User: A tyrosine stands on one of the target's helices, amid leucines and charged side chains. What is this target, and which binder do we start from?

Reply: It is the p2 response regulator binding domain-containing protein of Desulfosporosinus lacus, possibly just one domain of it. All structures and outcomes here are computed, not measured.

User: The target's sequence is: MMLKQAKNMEREYCITIHFEESGEADNEKALLLLYCMMKFADIIHYYPTDLVSDKECARIIKEEGFRIQFKTRYEPYELRAFFSKKCSFDIDVGI

The starting minibinder, with 89 residues in three helices, is: SEEEILRLLEEFREKRFRRLARESRSIEELVDAFRAYREQIESFVEEVAEEDPGFAEKVREIRRRVLERVFGASIPGVEEQEEERRRRQ

Structure prediction before any mutation:
């Protein structure tokens, strides 16, 4: 079996999500976003990590955004299309 | 996993709703707070439903379960409503 090198590369990303109407539901939005991303990405890390912390987590997300580090085979333009269609937020695509 | 996300969602919602129930000074204030929270999240849940209707329904069921658990313990009249339902059976 021959390996397809260029088509099998996974890319690592670090993004920051800023929800458009930031509020007390941001904890739940973050959890739902992680669920959607698990379908196509390997989630390495996210911050804040205690998404069930009632006031503190939502405050951090409002002030700093929700940070996610993940690996996927998809390219940046595909990720921007995904995030733009699914949720209204700004994305910093890094690495 | 899906199961872990649902568990975290239920834990978070229970903490949030118990705090709101404790801090609200009237039924009207509490209902307004829950309505505002639901409005923030429901459009996001609808976007999830476009790709996974089964999961979105589970997320909505968590809200119903947590509301019943919290209101049955926390709001004047909710326990009376449950007793009335029992008596009708």
């Amino acid at each position: 079996m021959m390996l397809k090198q260029a088509k099998n590369m996974e890319r690592e990303y670090c993004i920051t999500i800023h929800f458009e109407e930031s509020g007390e539901a941001d904890n739940e939005k973050a959890l739902l976003l992680l669920y959607c991303m698990m379908k196509f990405a390997d989630i390495i890390h996210y911050y804040p990590t205690d998404l069930v912390s009632d006031k503190e987590c939502a405050r951090i997300i409002k002030e700093e955004g929700f940070r996610i580090q993940f690996k996927t085979r998809y390219e940046p333009y595909e990720l921007r299309a995904f995030f733009s269609k699914k949720c209204s937020f700004d994305i910093d695509v890094g690495i | 996993s899906e199961e872990e996300i649902l568990r975290l969602l239920e834990e978070f919602r229970e903490k949030r709703f118990r705090r709101l129930a404790r801090e609200s000074r009237s039924i009207e204030e509490l209902v307004d707070a829950f309505r505002a929270y639901r409005e923030q999240i429901e459009s996001f849940v609808e976007e999830v439903a476009e790709e996974d209707p089964g999961f979105a329904e589970k997320v909505r069921e968590i809200r119903r379960r947590v509301l019943e658990r919290v209101f049955g313990a926390s709001i004047p009249g909710v326990e009376e409503q449950e007793e009335e339902r029992r008596r009708r059976q």

Each design makes swaps in the binder and is compared with the current lead, initially this sequence. What does K15E do to binding strength?

Reply: Predicted binding strength decreases, so the swap is dropped. K15, on the binder's first helix, only grazes target V52 and D54, and the variant has no reliable placement. A glutamate may be repelled by D54.

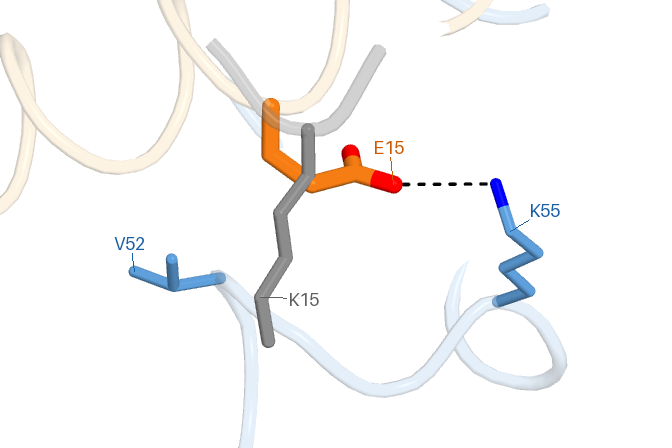
K15E near target V52 and K55, with the old side chain gray, the new one orange and target residues blue. The close-ups each come from a single predicted structure, whose polar contacts are dashed; the text counts only contacts that most of the models share.

User: How does Q40I affect complex formation?

Reply: Complex formation is predicted to be disfavoured. Q40, on the second helix, hydrogen-bonds to the backbone of target E24 and A25. Isoleucine's side chain cannot do that, which may explain why the binder finds no clear position.

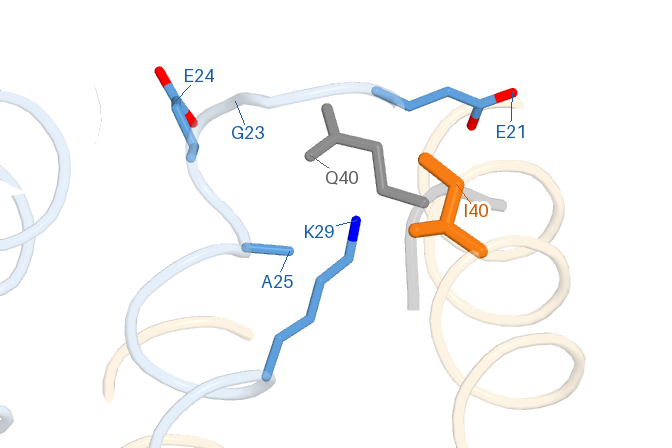
Q40I beside target E21, G23, E24, A25 and K29.

User: Does E51K reduce the binder's hold?

Reply: Yes, the predicted hold is greatly reduced. E51, on the second helix, forms a salt bridge with target K86. Lysine probably turns attraction into repulsion, though the variant's geometry is uncertain.

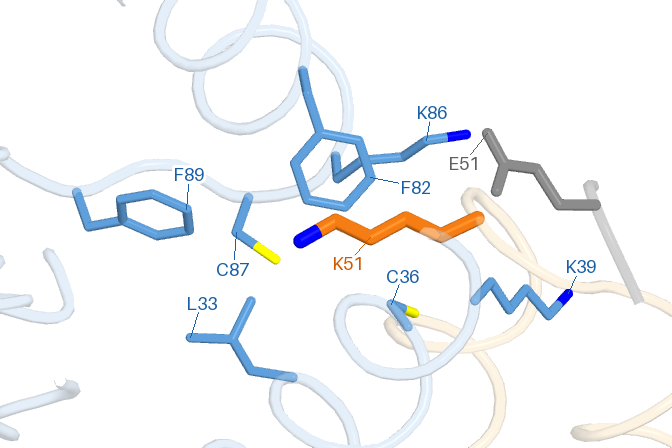
E51K laid onto the earlier pose, near target K39, K86 and C87.

User: What is the impact of E2K+I5T+F44L on binding strength?

Reply: Predicted strength falls sharply. On the first helix, E2 rests on target Y35, and I5 on target L31, Y35 and M38. On the second, F44 meets target F19, K29 and L32. No dependable arrangement emerges. Smaller side chains could weaken both greasy patches, but no single swap can be blamed.

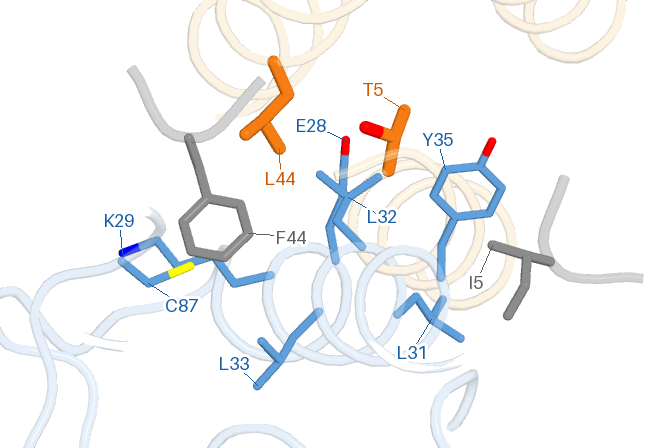
F44L and I5T laid onto the earlier pose, near target K29, L31, L32 and Y35.

User: What happens to complex formation with E23V+E47D+D52V?

Reply: It is predicted to be strongly disfavoured, with no trustworthy docking. Binder E23 pairs with target K55, while E47 just brushes target K85 and K86. D52, in a binder loop, hydrogen-bonds to target Y35 and pairs with target K39. Valines can make none of these polar links, a plausible cost, although the swaps' effects are inseparable.

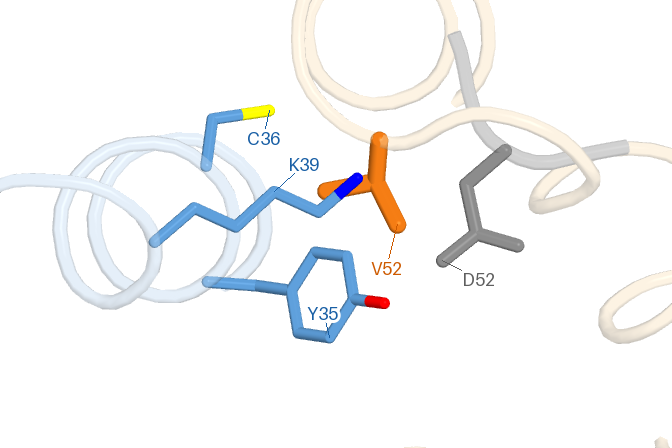
D52V laid onto the earlier pose, beside target Y35, C36 and K39.

User: Does L9G loosen the hold?

Reply: Yes, the modelled hold is reduced. L9, on the first helix, lies against target E28 and L31, whereas the variant cannot be placed confidently. Glycine likely leaves a gap and makes the helix less stable.

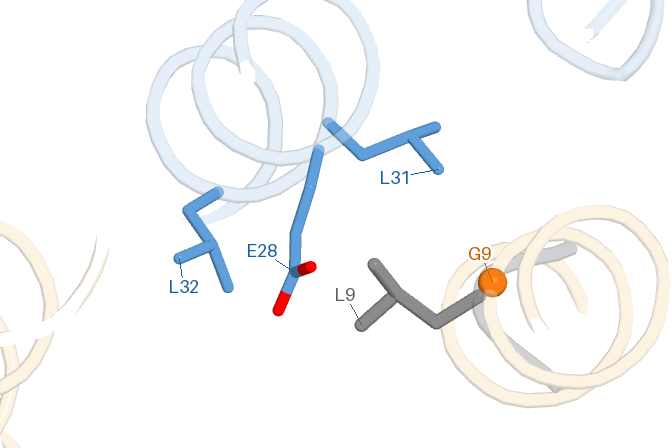
L9G facing target E28, L31 and L32.

User: How does L8E+F12R+F55L change binding strength?

Reply: Predicted strength drops steeply. On the first helix, L8 covers target L31 and V52, and F12 touches target N27, V52 and D54. F55, on the third, leans on target L32 and Y35. The new contacts are unresolved. Charges beside nonpolar target residues may be costly, as may losing the F55 ring.

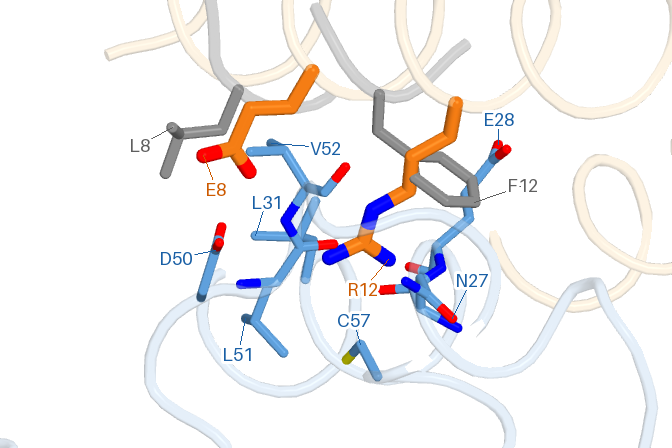
F12R and L8E laid onto the earlier pose, near target N27, L31 and V52.

User: What does E23V+E51D+V59A mean for complex formation?

Reply: It is predicted to be heavily disfavoured, and no convincing pose appears. Binder E23 gives up the charge that pairs with target K55. D51 stays negative but may fall short of target K86, and alanine offers target L32 less surface than the third helix's V59. Any of these could contribute. The starting design remains the current lead.

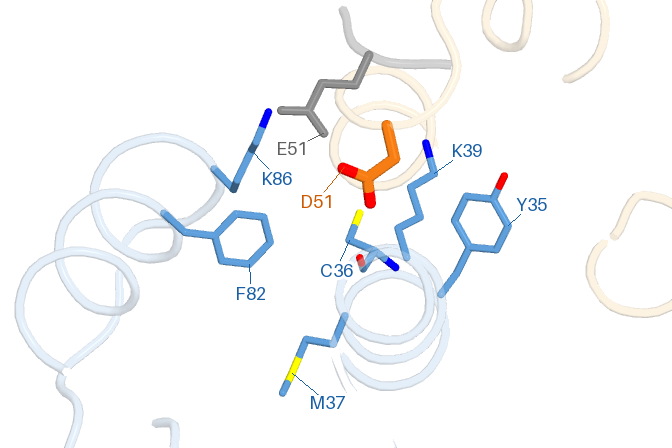
E51D laid onto the earlier pose, near target K39, F82 and K86.

User: Does F12Y weaken the hold?

Reply: No, the predicted hold becomes firmer, making this the current lead. The ring stays against target N27, V52 and D54 and now reaches target E28, while Y12 hydrogen-bonds to the backbone of target E24. Binder R16 loses its own bond to that backbone and its salt bridge with target D54. A ring with a polar tip seems to suit this partly polar spot.

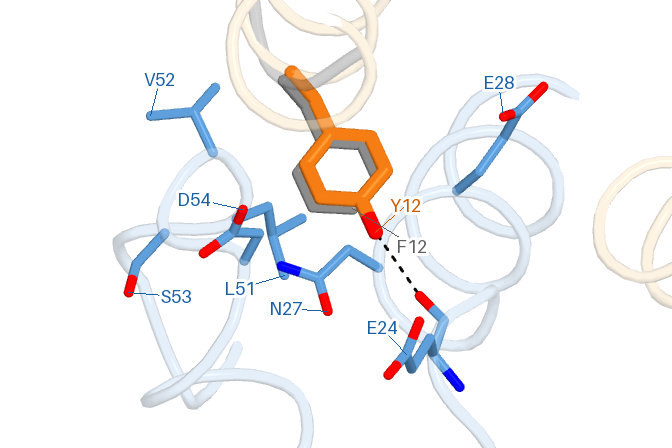
F12Y among target E24, N27, E28, V52 and D54.

User: What does R13G do to binding strength?

Reply: Predicted strength decreases, so Y12 continues without it. R13, on the first helix, forms a salt bridge with target E28. Glycine's variant has no settled position, perhaps because it leaves E28 uncovered and loosens the helix.

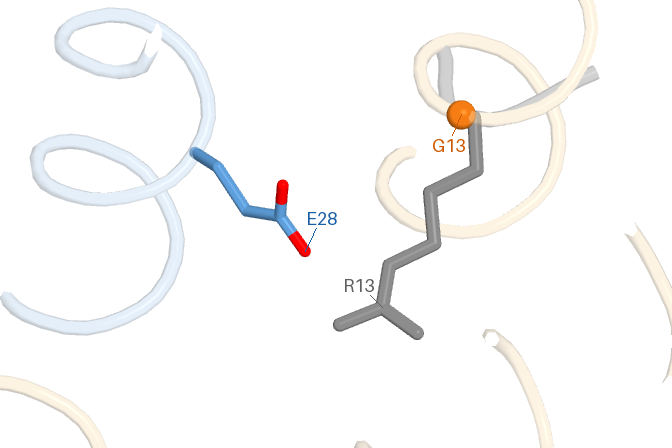
R13G opposite target E28.

User: How does E11F affect complex formation?

Reply: It is predicted to be strongly disfavoured. E11, on the first helix, lies against target V52, and with phenylalanine the binder's placement becomes doubtful. That one contact does not explain so large a loss.

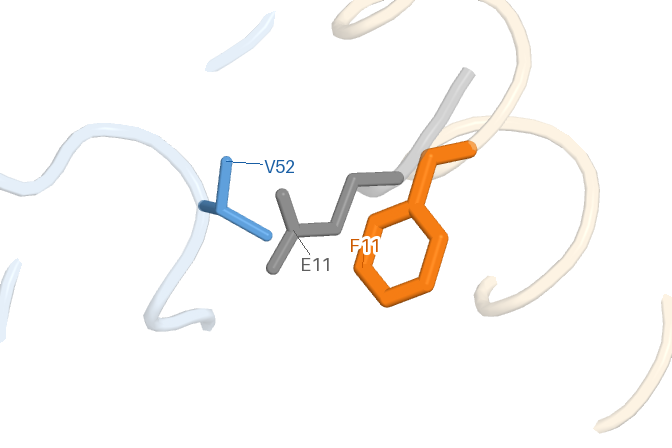
E11F beside target V52.

User: Does R13F reduce the hold?

Reply: No, the predicted hold becomes much firmer, and this is now the current lead. The salt bridge with target E28 gives way to a ring lying against that residue. Binder Y37 also packs against E28, and binder E2 and I5 gain a hydrogen bond and packing, respectively, with target Y35. Binder I41 loses touch with target L32. Given the glycine result, covering E28 may matter more here than matching its charge.

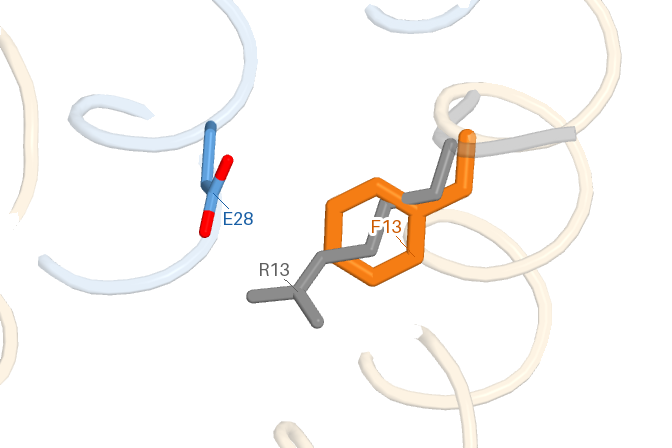
R13F against target E28.

User: What is the impact of A73G on binding strength?

Reply: Predicted strength is essentially unaffected, and the swap is not kept. Neither residue at this third-helix position makes lasting contact with the target.

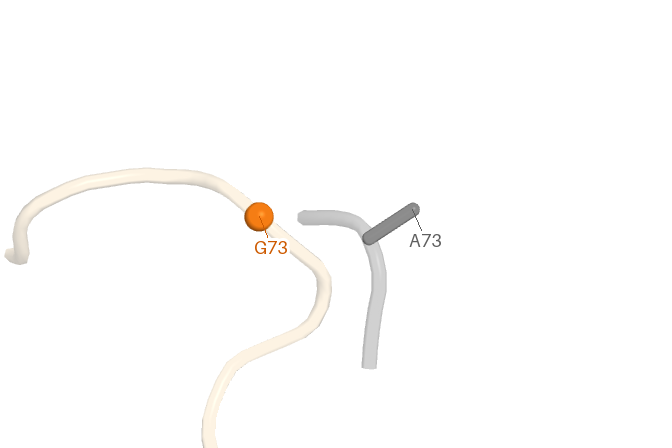
A73G, with no target residue close enough to draw.

User: What happens to complex formation with E2N+L8F+F13V?

Reply: It is predicted to be strongly disfavoured. Binder N2 touches target Y35 and M38 but lacks E2's hydrogen bond to Y35. F8 keeps leucine's partners, target L31 and V52, while V13 hardly reaches target E28. Binder I5, L6 and L9 gain packing, but R19 loses some and Q40 loses its bond to the backbone of target E24. Uncovering E28 would fit the earlier results, though that swap is not isolated.

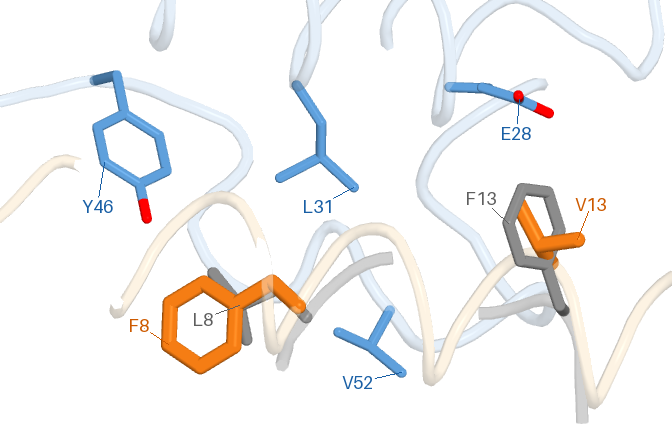
L8F and F13V near target E28, L31, Y46 and V52.

User: Does R22H loosen the hold?

Reply: No, the modelled hold is about the same, so the current lead stands. Neither side chain at this first-helix position engages the target steadily. Binder V48 picks up a contact with target C36, to no evident benefit.

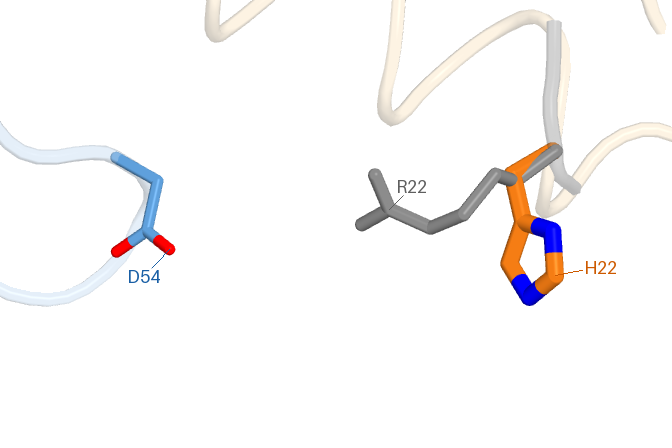
R22H near target D54.

User: How does L8Q+F44Y+G72F change binding strength?

Reply: Predicted strength increases, and all three swaps enter the current lead. Q8 touches target L31 and V52, as leucine does. Y44 keeps target K29 and trades target F19, L32 and K86 for F89, while binder E47 gains contact with target C87. Position 72, on the third helix, has no steady target contact either way. Binder E2 loses its hydrogen bond to target Y35, and Y12 and Y37 lose packing on target E28. The contacts do not single out a cause.

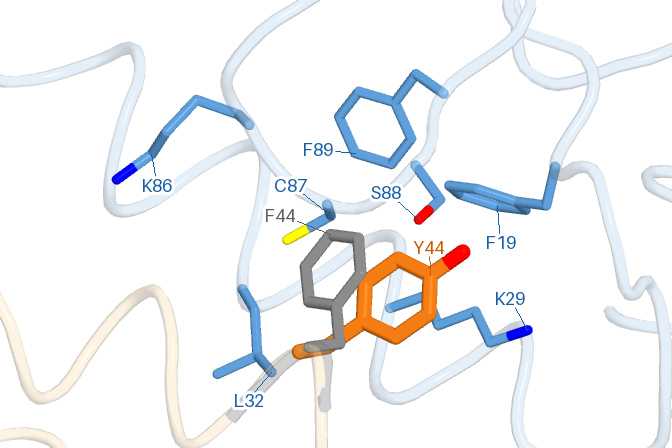
F44Y among target F19, K29, L32, K86, C87, S88 and F89.

User: What does Q8L mean for complex formation?

Reply: It is predicted to leave complex formation about unchanged, so Q8 stays. Both side chains meet target L31 and V52, suggesting that either uncharged residue serves. Binder R16 gains packing and a backbone hydrogen bond with target D54, without a clear payoff.

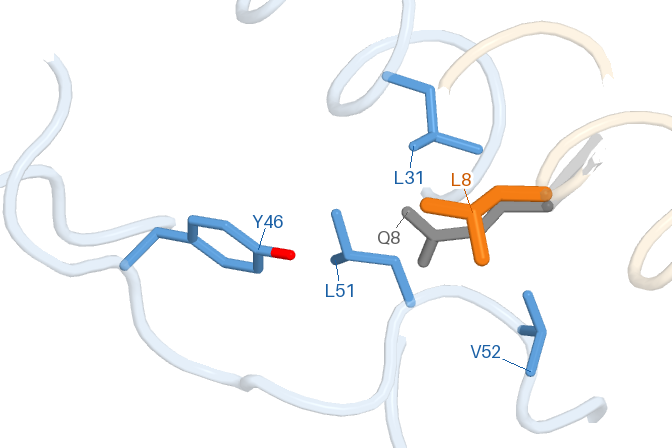
Q8L beside target L31, Y46, L51 and V52.

User: Does Y44F reduce the hold?

Reply: No, the predicted hold is roughly unaffected, and Y44 stays. Phenylalanine keeps target K29 and exchanges target F89 for F19 and L32. Binder F55 and V59 regain L32, while E47 loses target C87. The two arrangements seem comparable. Since neither reversal alone erases the earlier gain, G72F may contribute indirectly, but it is never tested alone.

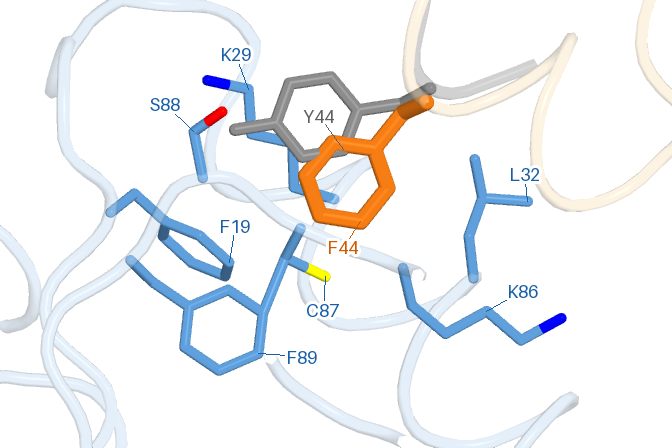
Y44F among target F19, K29, L32, K86, C87, S88 and F89.

User: Which design comes out best overall?

Reply: The one carrying L8Q+F12Y+R13F+F44Y+G72F. It has a confidently modelled interface and is predicted to bind far better than the start.

Its sequence is: SEEEILRQLEEYFEKRFRRLARESRSIEELVDAFRAYREQIESYVEEVAEEDPGFAEKVREIRRRVLERVFFASIPGVEEQEEERRRRQ

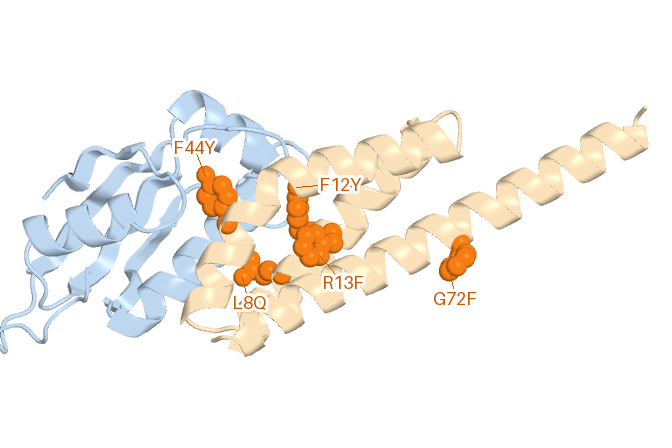
The final complex, with the target pale blue, the binder pale orange and side chains that differ from the start as orange spheres.

User: What does this target want from a binder?

Reply: The predictions favour substantial side chains along the first helix. The clearest gains come from binder F13 covering target E28, and binder Y12 bonding to the backbone of target E24. Binder I5 and L9 supply nonpolar packing around target L31. Position 8 accepts leucine or glutamine, and position 44 either phenylalanine or tyrosine against target K29.

Around that core, the predictions favour matched polar partners: binder Q40 for the backbone of target E24 and A25, and an acidic E51 for target K86. The best model also pairs binder R16 and R19 with target D54, R63 with target E28, and D52 with target K39 and Y35, though none is tested alone.

They argue against glycine at binder positions 9 or 13, charge reversals at 15 or 51, isoleucine at 40 and phenylalanine at 11. The swaps tried at 22 and 73, away from steady contact, make little predicted difference.